The starting design is a nanobody that sits against the helices of a DUF465 domain-containing protein from Acidobacteriota.

Starting nanobody: QVQLVESGGGSVQAGGSLRLSCAASGYTSSTFAMAWFRQAPGKGDERVAVIYRQSGGTNYADSVKGRFTISQDNAKNTVYLQMNSLKPEDTALYYCASIRPTLGVIEIDNWGQGTQVTVSS

Target: MPESANGPDSGFRPLDKHAMDMSTADPVRDELLRTSQQFRDLVNQHAEHEKRLSELQHLSFPSDEEQNEETVLKRQKLAIKDEIYAMMHHAQAGH

Backbone model:
């Protein structure tokens, strides 16, 4: 009887408010990190995009090239995130 | 365009260690990651390790995990591959590559000519 506790969660649940250790609460992600080189690449690529976007978004007067780079990286980051979730959904469904 | 020069290859007995270096020039903000690849005789290329430039994240092929370590020195624009517990199966031409950001696919922007590593039993 795994008590999912209460209630079903919506996709916006703010996990980790006072939770203890939270990122480990997703065993599908943890298993994919351990076993899939492709998944590890996607997670690393997402983190790298996040760091570069943070730099670009702090510029006061970005050049045309920097504005274009920001636009491209935002699209790539979204696509990377979609692929991460697709792999997790596939692994979770067990099909 | 990034130009890449590898060094540090050579011959070593099984169980030994080598450290490869990859000096990059023309390094640009578009370089996303640096990787080491190897090509053994009669085999296709294998990506051995990758390091992401800004986050420092790494990823290794299963065949080398625990034995090889990729690292970078951004002040020198240099990437290293420390290879420990070498086995004859590690014999290959090792080359480094710069990688552009591409969704889910590694797209090599440029690569070096390589440095030979030979591990005798």
């Amino acid at each position: 009887m795994p008590e999912s506790a209460n209630g079903p969660d919506s996709g916006f649940r703010p996990l980790d408010k006072h939770a203890m250790d939270m990122s480990t609460a997703d065993p599908v992600r943890d298993e994919l990190l351990r076993t899939s080189q492709q998944f590890r690449d996607l997670v690393n690529q997402h983190a790298e995009h996040e760091k570069r976007l943070s730099e670009l978004q702090h510029l006061s007067f970005p050049s045309d090239e920097e504005q274009n780079e920001e636009t491209v990286l935002k699209r790539q980051k979204l696509a990377i995130k979609d692929e991460i979730y697709a792999m997790m959904h596939h692994a979770q469904a067990g099909h | 365009q990034v130009q890449l020069v590898e060094s540090g290859g050579g011959s070593v007995q099984a169980g030994g260690s080598l450290r490869l270096s990859c000096a990059a020039s023309g390094y640009t903000s578009s370089t996303f990651a640096m990787a080491w690849f190897r090509q053994a005789p009669g085999k296709g290329d294998e990506r051995v390790a990758v390091i992401y430039r800004q986050s420092g994240g790494t990823n290794y092929a299963d065949s080398v995990k625990g034995r090889f370590t990729i690292s970078q020195d951004n002040a020198k624009n240099t990437v290293y591959l420390q290879m420990n517990s070498l086995k004859p199966e590690d014999t290959a031409l090792y080359y480094c590559a710069s990688i552009r950001p591409t969704l889910g696919v590694i797209e090599i922007d440029n690569w070096g000519q390589g440095t030979q590593v030979t591990v005798s039993s």

Numbering runs sequentially along each chain, not by an antibody scheme. The binder's CDR2 loop makes most of the contact, with residues 52 to 55 gathered around target Glu48. Phe32 in CDR1 lies alongside, Leu103 in CDR3 rests on target Ala79 and Ile80, and framework Arg47 forms a salt bridge with target Asp41. All structures and binding outcomes here are predictions, with no measurement behind them. Each design edits the incumbent, the best binder so far.

## Design 1: positions 32, 54 and 102

Phe32 lies against target Gln45, Glu48 and His49, Gln54 contacts Glu48, and Thr102 in CDR3 grazes Gln45. What follows from changing phenylalanine 32 to tyrosine, glutamine 54 to tyrosine and threonine 102 to glycine?

Result: A predicted gain, and this becomes the incumbent. Tyr32 reaches target Leu73 and hydrogen-bonds to Glu69, while Tyr54 spreads over target Glu48, Lys51, Arg52 and Glu55. The added contact may outweigh the hydrogen bonds that binder Tyr52 loses.

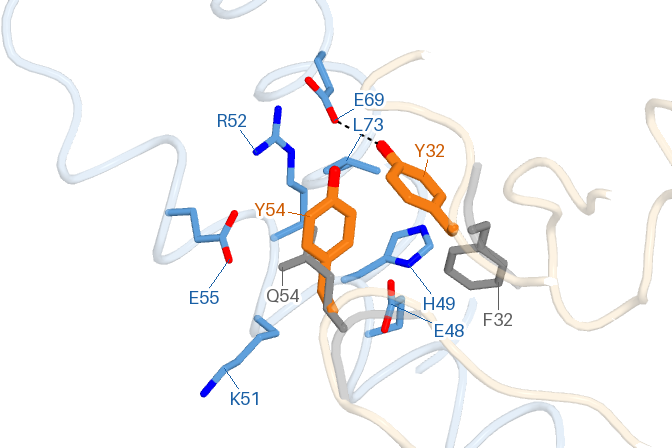
Glutamine 54 and phenylalanine 32 to tyrosine near target Glu48, Arg52 and Glu69, with old side chains gray, new ones orange and target residues blue. Throughout, dashed lines are the polar contacts of just the one model drawn; some don't hold up in repeat predictions, and the text doesn't count them.

## Design 2: position 54

Tyr54 covers target Glu48, Lys51, Arg52 and Glu55. What happens on reverting tyrosine 54 to glutamine alone?

Result: The edit is expected to reduce affinity sharply, and no reliable pose emerges. The ring evidently matters here, probably by lying across the long carbon stems of those charged side chains.

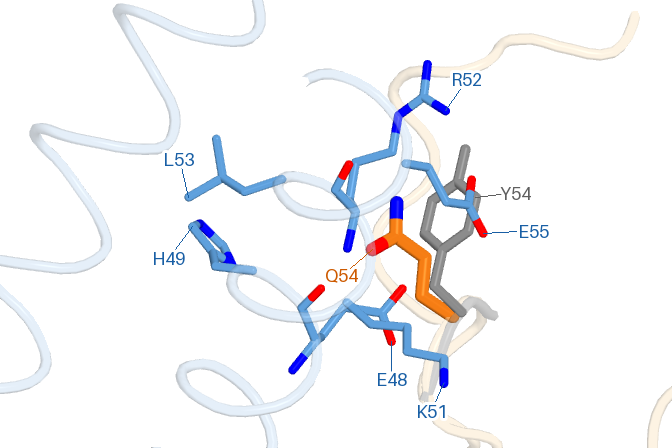
Tyrosine 54 to glutamine, laid onto the incumbent's pose near target Glu48, Lys51 and Arg52.

## Design 3: positions 57 and 103

Gly57 in CDR2 only brushes target Asn44, and Leu103 now leans on target Gln76. How do glycine 57 to isoleucine and leucine 103 to glycine fare?

Result: The pair comes out ahead in the prediction, and both edits carry forward. Ile57 settles against target Asn44 while Gly103 makes little contact, and some CDR2 hydrogen bonds are lost or exchanged. New packing, a freer CDR3 or both could be responsible.

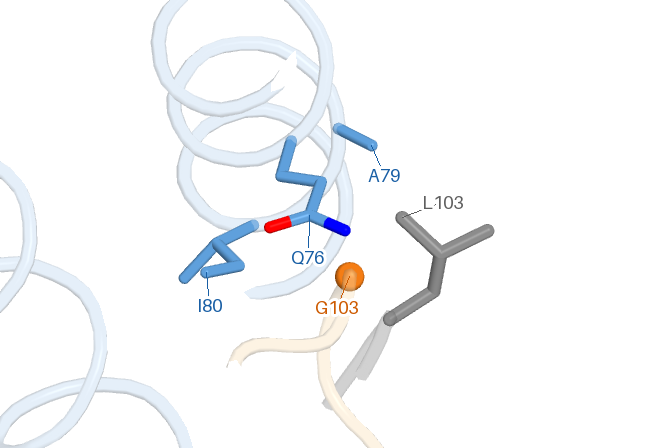
Leucine 103 to glycine beside target Gln76, Ala79 and Ile80.

## Design 4: positions 53 and 54

Arg53 and Tyr54 make backbone hydrogen bonds to target Glu48, and the ring also covers target Lys51 and Arg52. What about arginine 53 to proline with tyrosine 54 to tryptophan?

Result: A large predicted loss. Trp54 keeps the ring contacts, but position 53 loses its bond and Tyr32 leaves target Glu69 and Leu73. Proline, which has no backbone NH to donate, is a plausible but unproven cause.

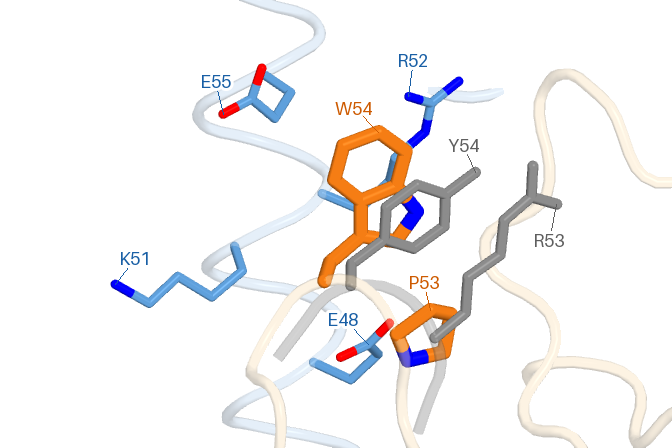
Arginine 53 to proline and tyrosine 54 to tryptophan near target Glu48, Lys51 and Arg52.

## Design 5: positions 54 and 101

Tyr54 lies over target Glu48, Lys51 and Arg52, while Pro101 in CDR3 meets target Leu73 and makes a backbone hydrogen bond to Gln76. Where do tyrosine 54 to leucine and proline 101 to isoleucine lead?

Result: The design falls far behind in the prediction, without a dependable pose. Branched side chains may be poor substitutes for either ring.

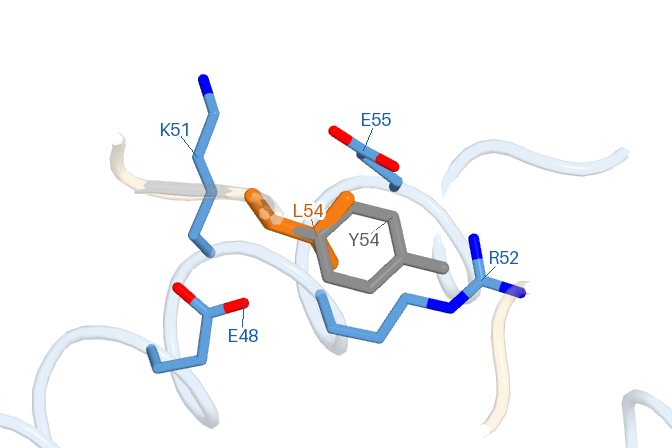
Tyrosine 54 to leucine, laid onto the incumbent's pose near target Glu48, Lys51 and Arg52.

## Design 6: positions 52 and 56

In CDR2, Tyr52 nestles against target Asn44, Gln45 and Glu48, and Gly56 skims Glu48. What do tyrosine 52 to proline and glycine 56 to alanine do?

Result: They are expected to reduce affinity greatly, and the binder's placement becomes uncertain. Lost aromatic packing or a distorted loop could account for it.

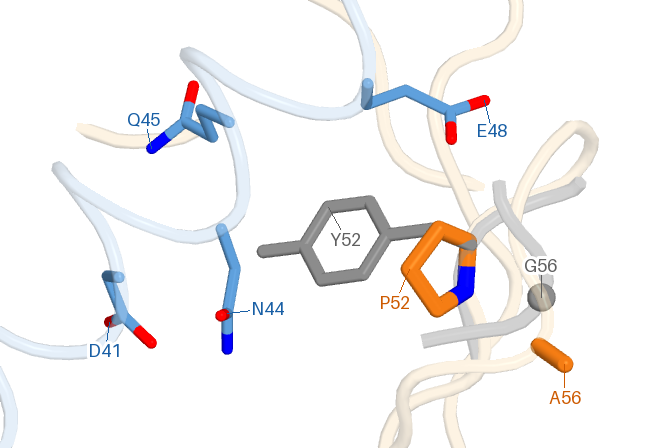
Tyrosine 52 to proline and glycine 56 to alanine, laid onto the incumbent's pose near target Asn44, Gln45 and Glu48.

## Design 7: position 101

Pro101 contacts target Leu73 and Gln76. How does proline 101 to isoleucine behave by itself?

Result: This edit alone brings a large predicted loss. Ile101 touches target Gln76 but not Leu73, the pose shifts, and binder Arg53 loses its bond to target Glu48. Proline's rigidity probably shapes CDR3 so that the other loops can seat.

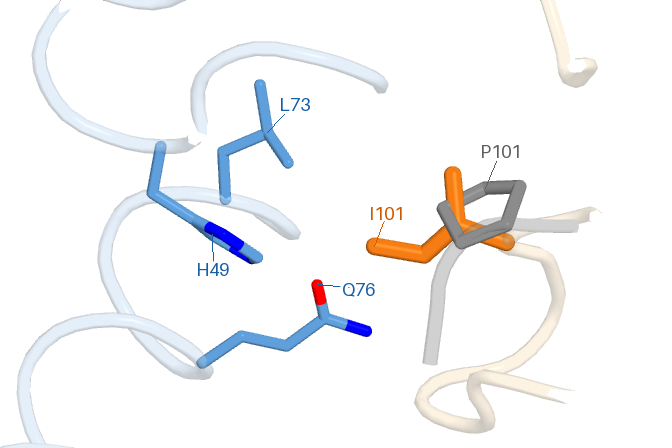
Proline 101 to isoleucine near target His49, Leu73 and Gln76, with the old binder laid onto the new pose.

## Design 8: positions 53 and 102

Backbone hydrogen bonds link Arg53 to target Glu48 and Gly102 to target His49. What comes of arginine 53 to serine with glycine 102 to proline?

Result: The prediction puts it far behind. Ser53 preserves its bond, but Pro102 bonds to target Gln76 instead of His49, and Tyr32 moves off target Glu69 and Leu73. This suggests a reshaped CDR3, although serine may contribute.

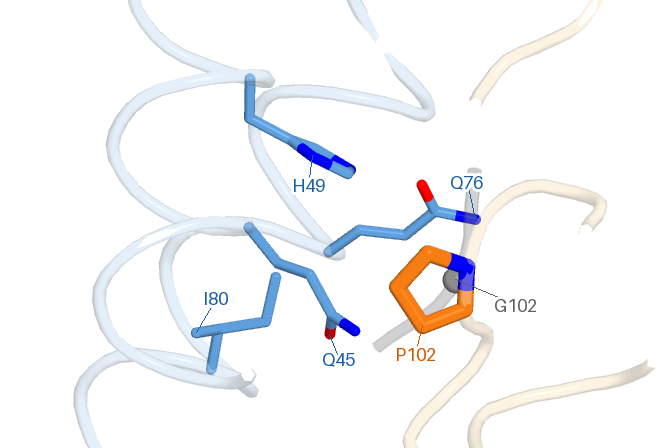
Glycine 102 to proline near target His49 and Gln76.

## Design 9: positions 52, 55 and 103

Tyr52 contacts target Asn44, Gln45 and Glu48, Ser55 hydrogen-bonds to Glu48, and Gly103 hovers by target Gln76, Ala79 and Ile80. How does the interface take tyrosine 52 to lysine, serine 55 to lysine and glycine 103 to tyrosine?

Result: A large predicted loss, with no trustworthy pose. Positive charge near target Glu48 sounds attractive, but flexible lysines may not replace a fitted ring and a small hydroxyl.

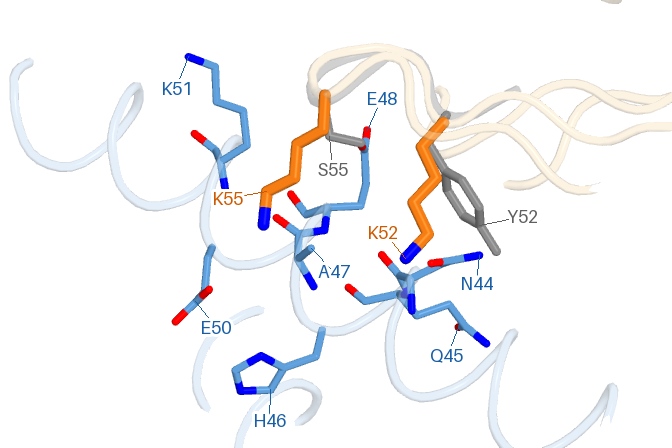
Tyrosine 52 and serine 55 to lysine, laid onto the incumbent's pose near target Asn44, Gln45 and Glu48.

## Design 10: positions 59, 102 and 104

Asn59 in CDR2 hydrogen-bonds to target Gln37, while Gly102 and Gly104 make backbone bonds to target His49 and Gln45. What if we change asparagine 59 to glutamate, glycine 102 to serine and glycine 104 to tyrosine?

Result: Predicted affinity is about level, so the incumbent stays. Glu59 forms a salt bridge with target Arg40, and Tyr104 covers target Ala79, Ile80 and Glu83. These additions may just offset the lost hydrogen bonds.

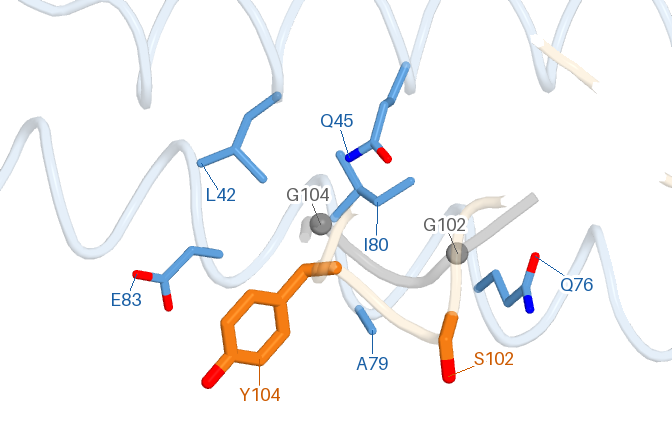
Glycine 104 to tyrosine and glycine 102 to serine near target Gln76, Ala79, Ile80 and Glu83.

## Design 11: positions 52, 54 and 57

Tyr52 and Tyr54 both press on target Glu48, and Ile57 on target Asn44. What is the effect of tyrosine 52 to lysine, tyrosine 54 to lysine and isoleucine 57 to leucine?

Result: Together they are expected to reduce affinity severely, and no convincing complex forms. Losing both rings is the likeliest reason, perhaps compounded by repulsion from target Lys51 and Arg52.

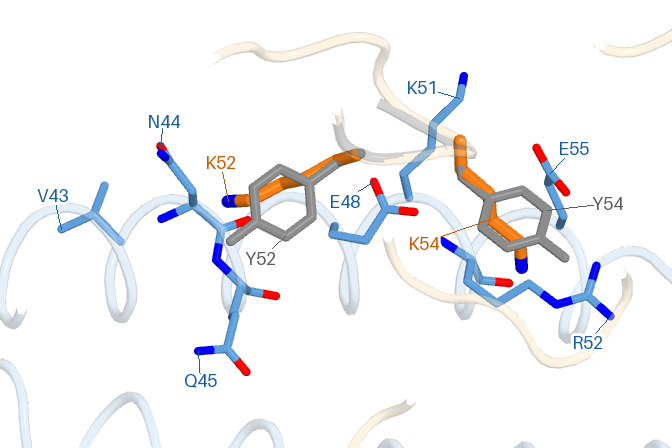
Tyrosines 52 and 54 to lysine, laid onto the incumbent's pose near target Glu48, Lys51 and Arg52.

## Design 12: positions 32 and 103

Tyr32 touches target Glu48, Arg52 and Leu73 and bonds to Glu69, whereas Gly103 scarcely reaches the target. Which way do tyrosine 32 to threonine and glycine 103 to lysine tip things?

Result: The prediction is roughly a tie, and neither edit is kept. Thr32 retains only target Glu48, while Lys103 reaches target Glu83. Either Tyr32 is dispensable or the new contacts compensate.

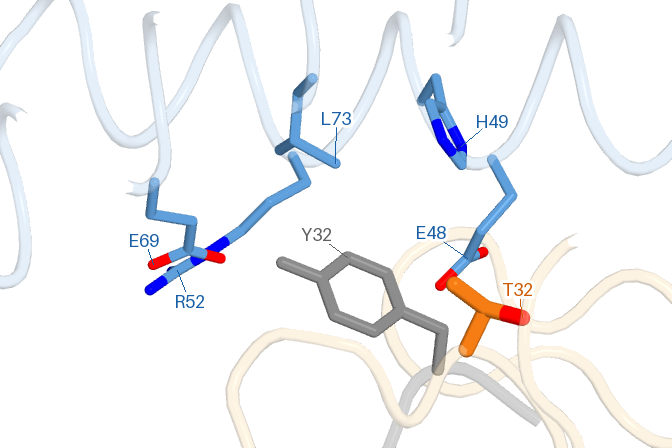
Tyrosine 32 to threonine near target Glu48, Glu69 and Leu73.

## Design 13: positions 102 and 104

These CDR3 glycines make backbone bonds to target His49 and Gln45. What should we expect from glycine 102 to lysine and glycine 104 to serine?

Result: A predicted loss. Both bonds disappear, neighbouring backbone engages target Gln76, and binder Ile106 leaves target Asp41. Glycine probably lets the loop lie close, and these side chains offer little packing in exchange.

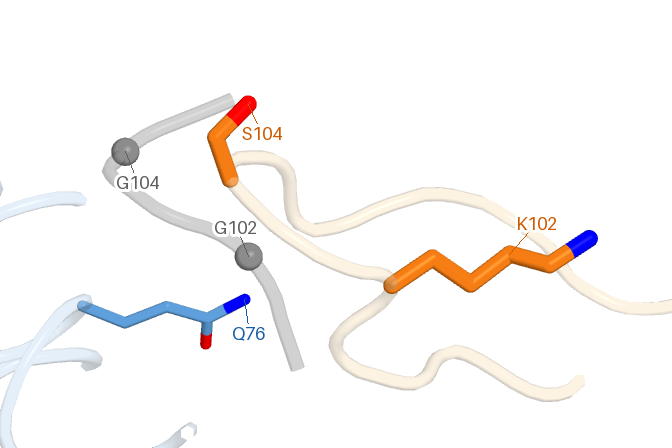
Glycine 102 to lysine and glycine 104 to serine near target Gln76, with the old binder laid onto the new pose.

## Design 14: position 105

Val105 in CDR3 has only glancing contact with target Gln45. What does valine 105 to methionine change?

Result: Predicted affinity hardly moves, and the incumbent stands. Met105 is just as peripheral, so its length apparently finds nothing to fill.

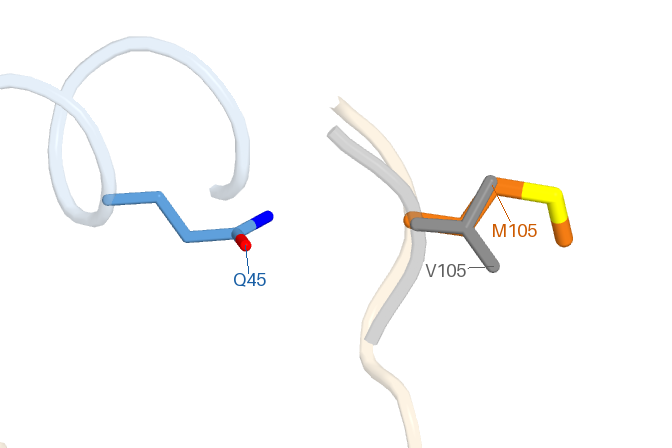
Valine 105 to methionine beside target Gln45.

## Design 15: a branched residue at 105

With Val105 still at the edge of target Gln45, how does valine 105 to isoleucine compare?

Result: It draws about even in the prediction and is set aside. Contact stays marginal, suggesting little use for extra hydrophobic bulk here.

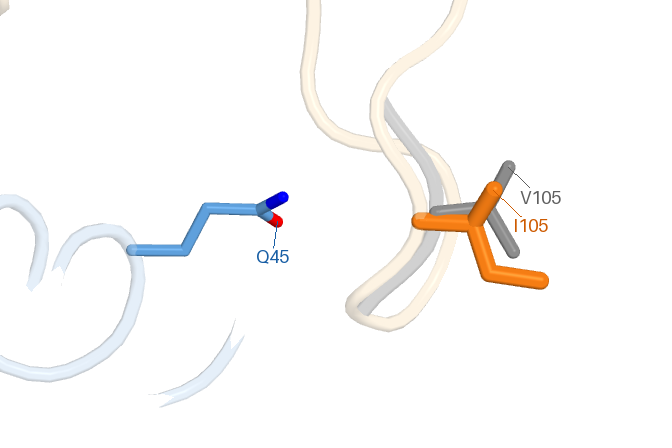
Valine 105 to isoleucine beside target Gln45.

## Design 16: a charged residue at 105

At that same light contact with target Gln45, what does valine 105 to glutamate bring?

Result: The edit is expected to enhance affinity and joins the incumbent. Glu105 still only grazes target Gln45, so the contacts do not explain the gain. Solvation or longer-range electrostatics might.

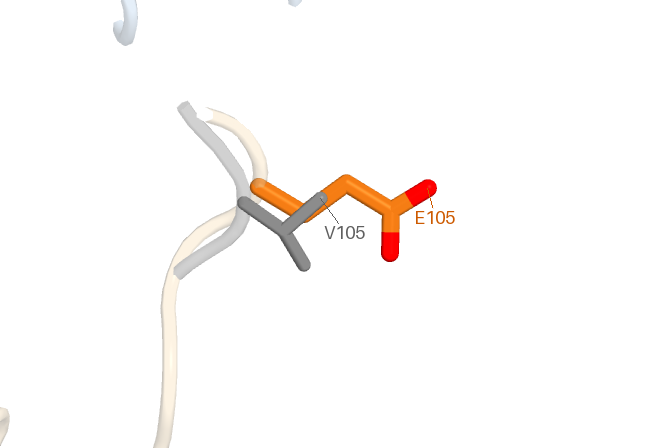
Valine 105 to glutamate, with no target residue close enough to draw.

## Design 17: position 100

Arg100 in CDR3 has no consistent contact with the target. Does arginine 100 to proline matter?

Result: Predicted affinity is essentially unchanged, and arginine stays. Pro100 likewise finds no steady partner, and binder Ile106 loses contact with target Gln45, apparently at little cost.

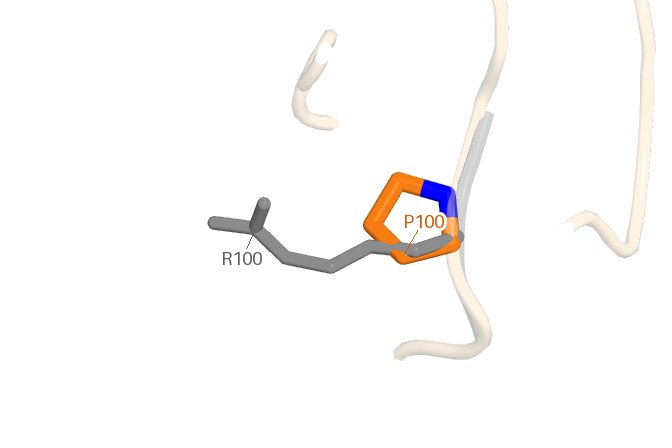
Arginine 100 to proline, with no target residue close enough to draw.

## What the target wants

The best binder is design 16, far ahead of the start in the prediction and with a confidently modelled interface. It carries Tyr32, Tyr54, Ile57, Gly102, Gly103 and Glu105.

Final nanobody: QVQLVESGGGSVQAGGSLRLSCAASGYTSSTYAMAWFRQAPGKGDERVAVIYRYSGITNYADSVKGRFTISQDNAKNTVYLQMNSLKPEDTALYYCASIRPGGGEIEIDNWGQGTQVTVSS

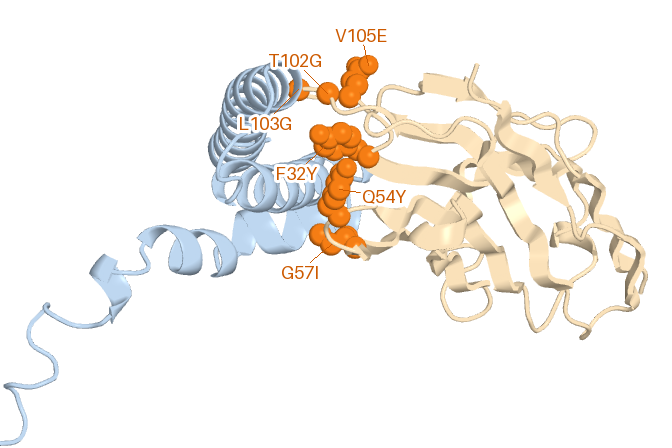
The final complex, with the target pale blue, the binder pale orange and side chains that differ from the start as orange spheres.

The predictions favor a CDR2 wrapped around target Glu48, with aromatic rings at 52 and 54, a small hydroxyl at 55, and backbone hydrogen bonds from 53 to 55. Of these, only Tyr54 is tested alone. Around that core, binder Arg47 pairs with target Asp41, Ile57 rests on target Asn44, and Tyr32 reaches target Glu69 and Leu73, though Thr32 is tolerated alongside Lys103.

In CDR3 they favor Pro101 against target Leu73, followed by glycines that bring the backbone near target His49 and Gln45. Glutamate is preferred at 105 for unclear reasons, while larger hydrophobic residues there add nothing.

They argue against replacing Pro101 or giving up the CDR2 rings. On the less direct evidence of combined edits, they also discourage lysines around target Glu48, proline at binder position 52, 53 or 102, and replacing glycines 102 and 104 without gaining packing in return.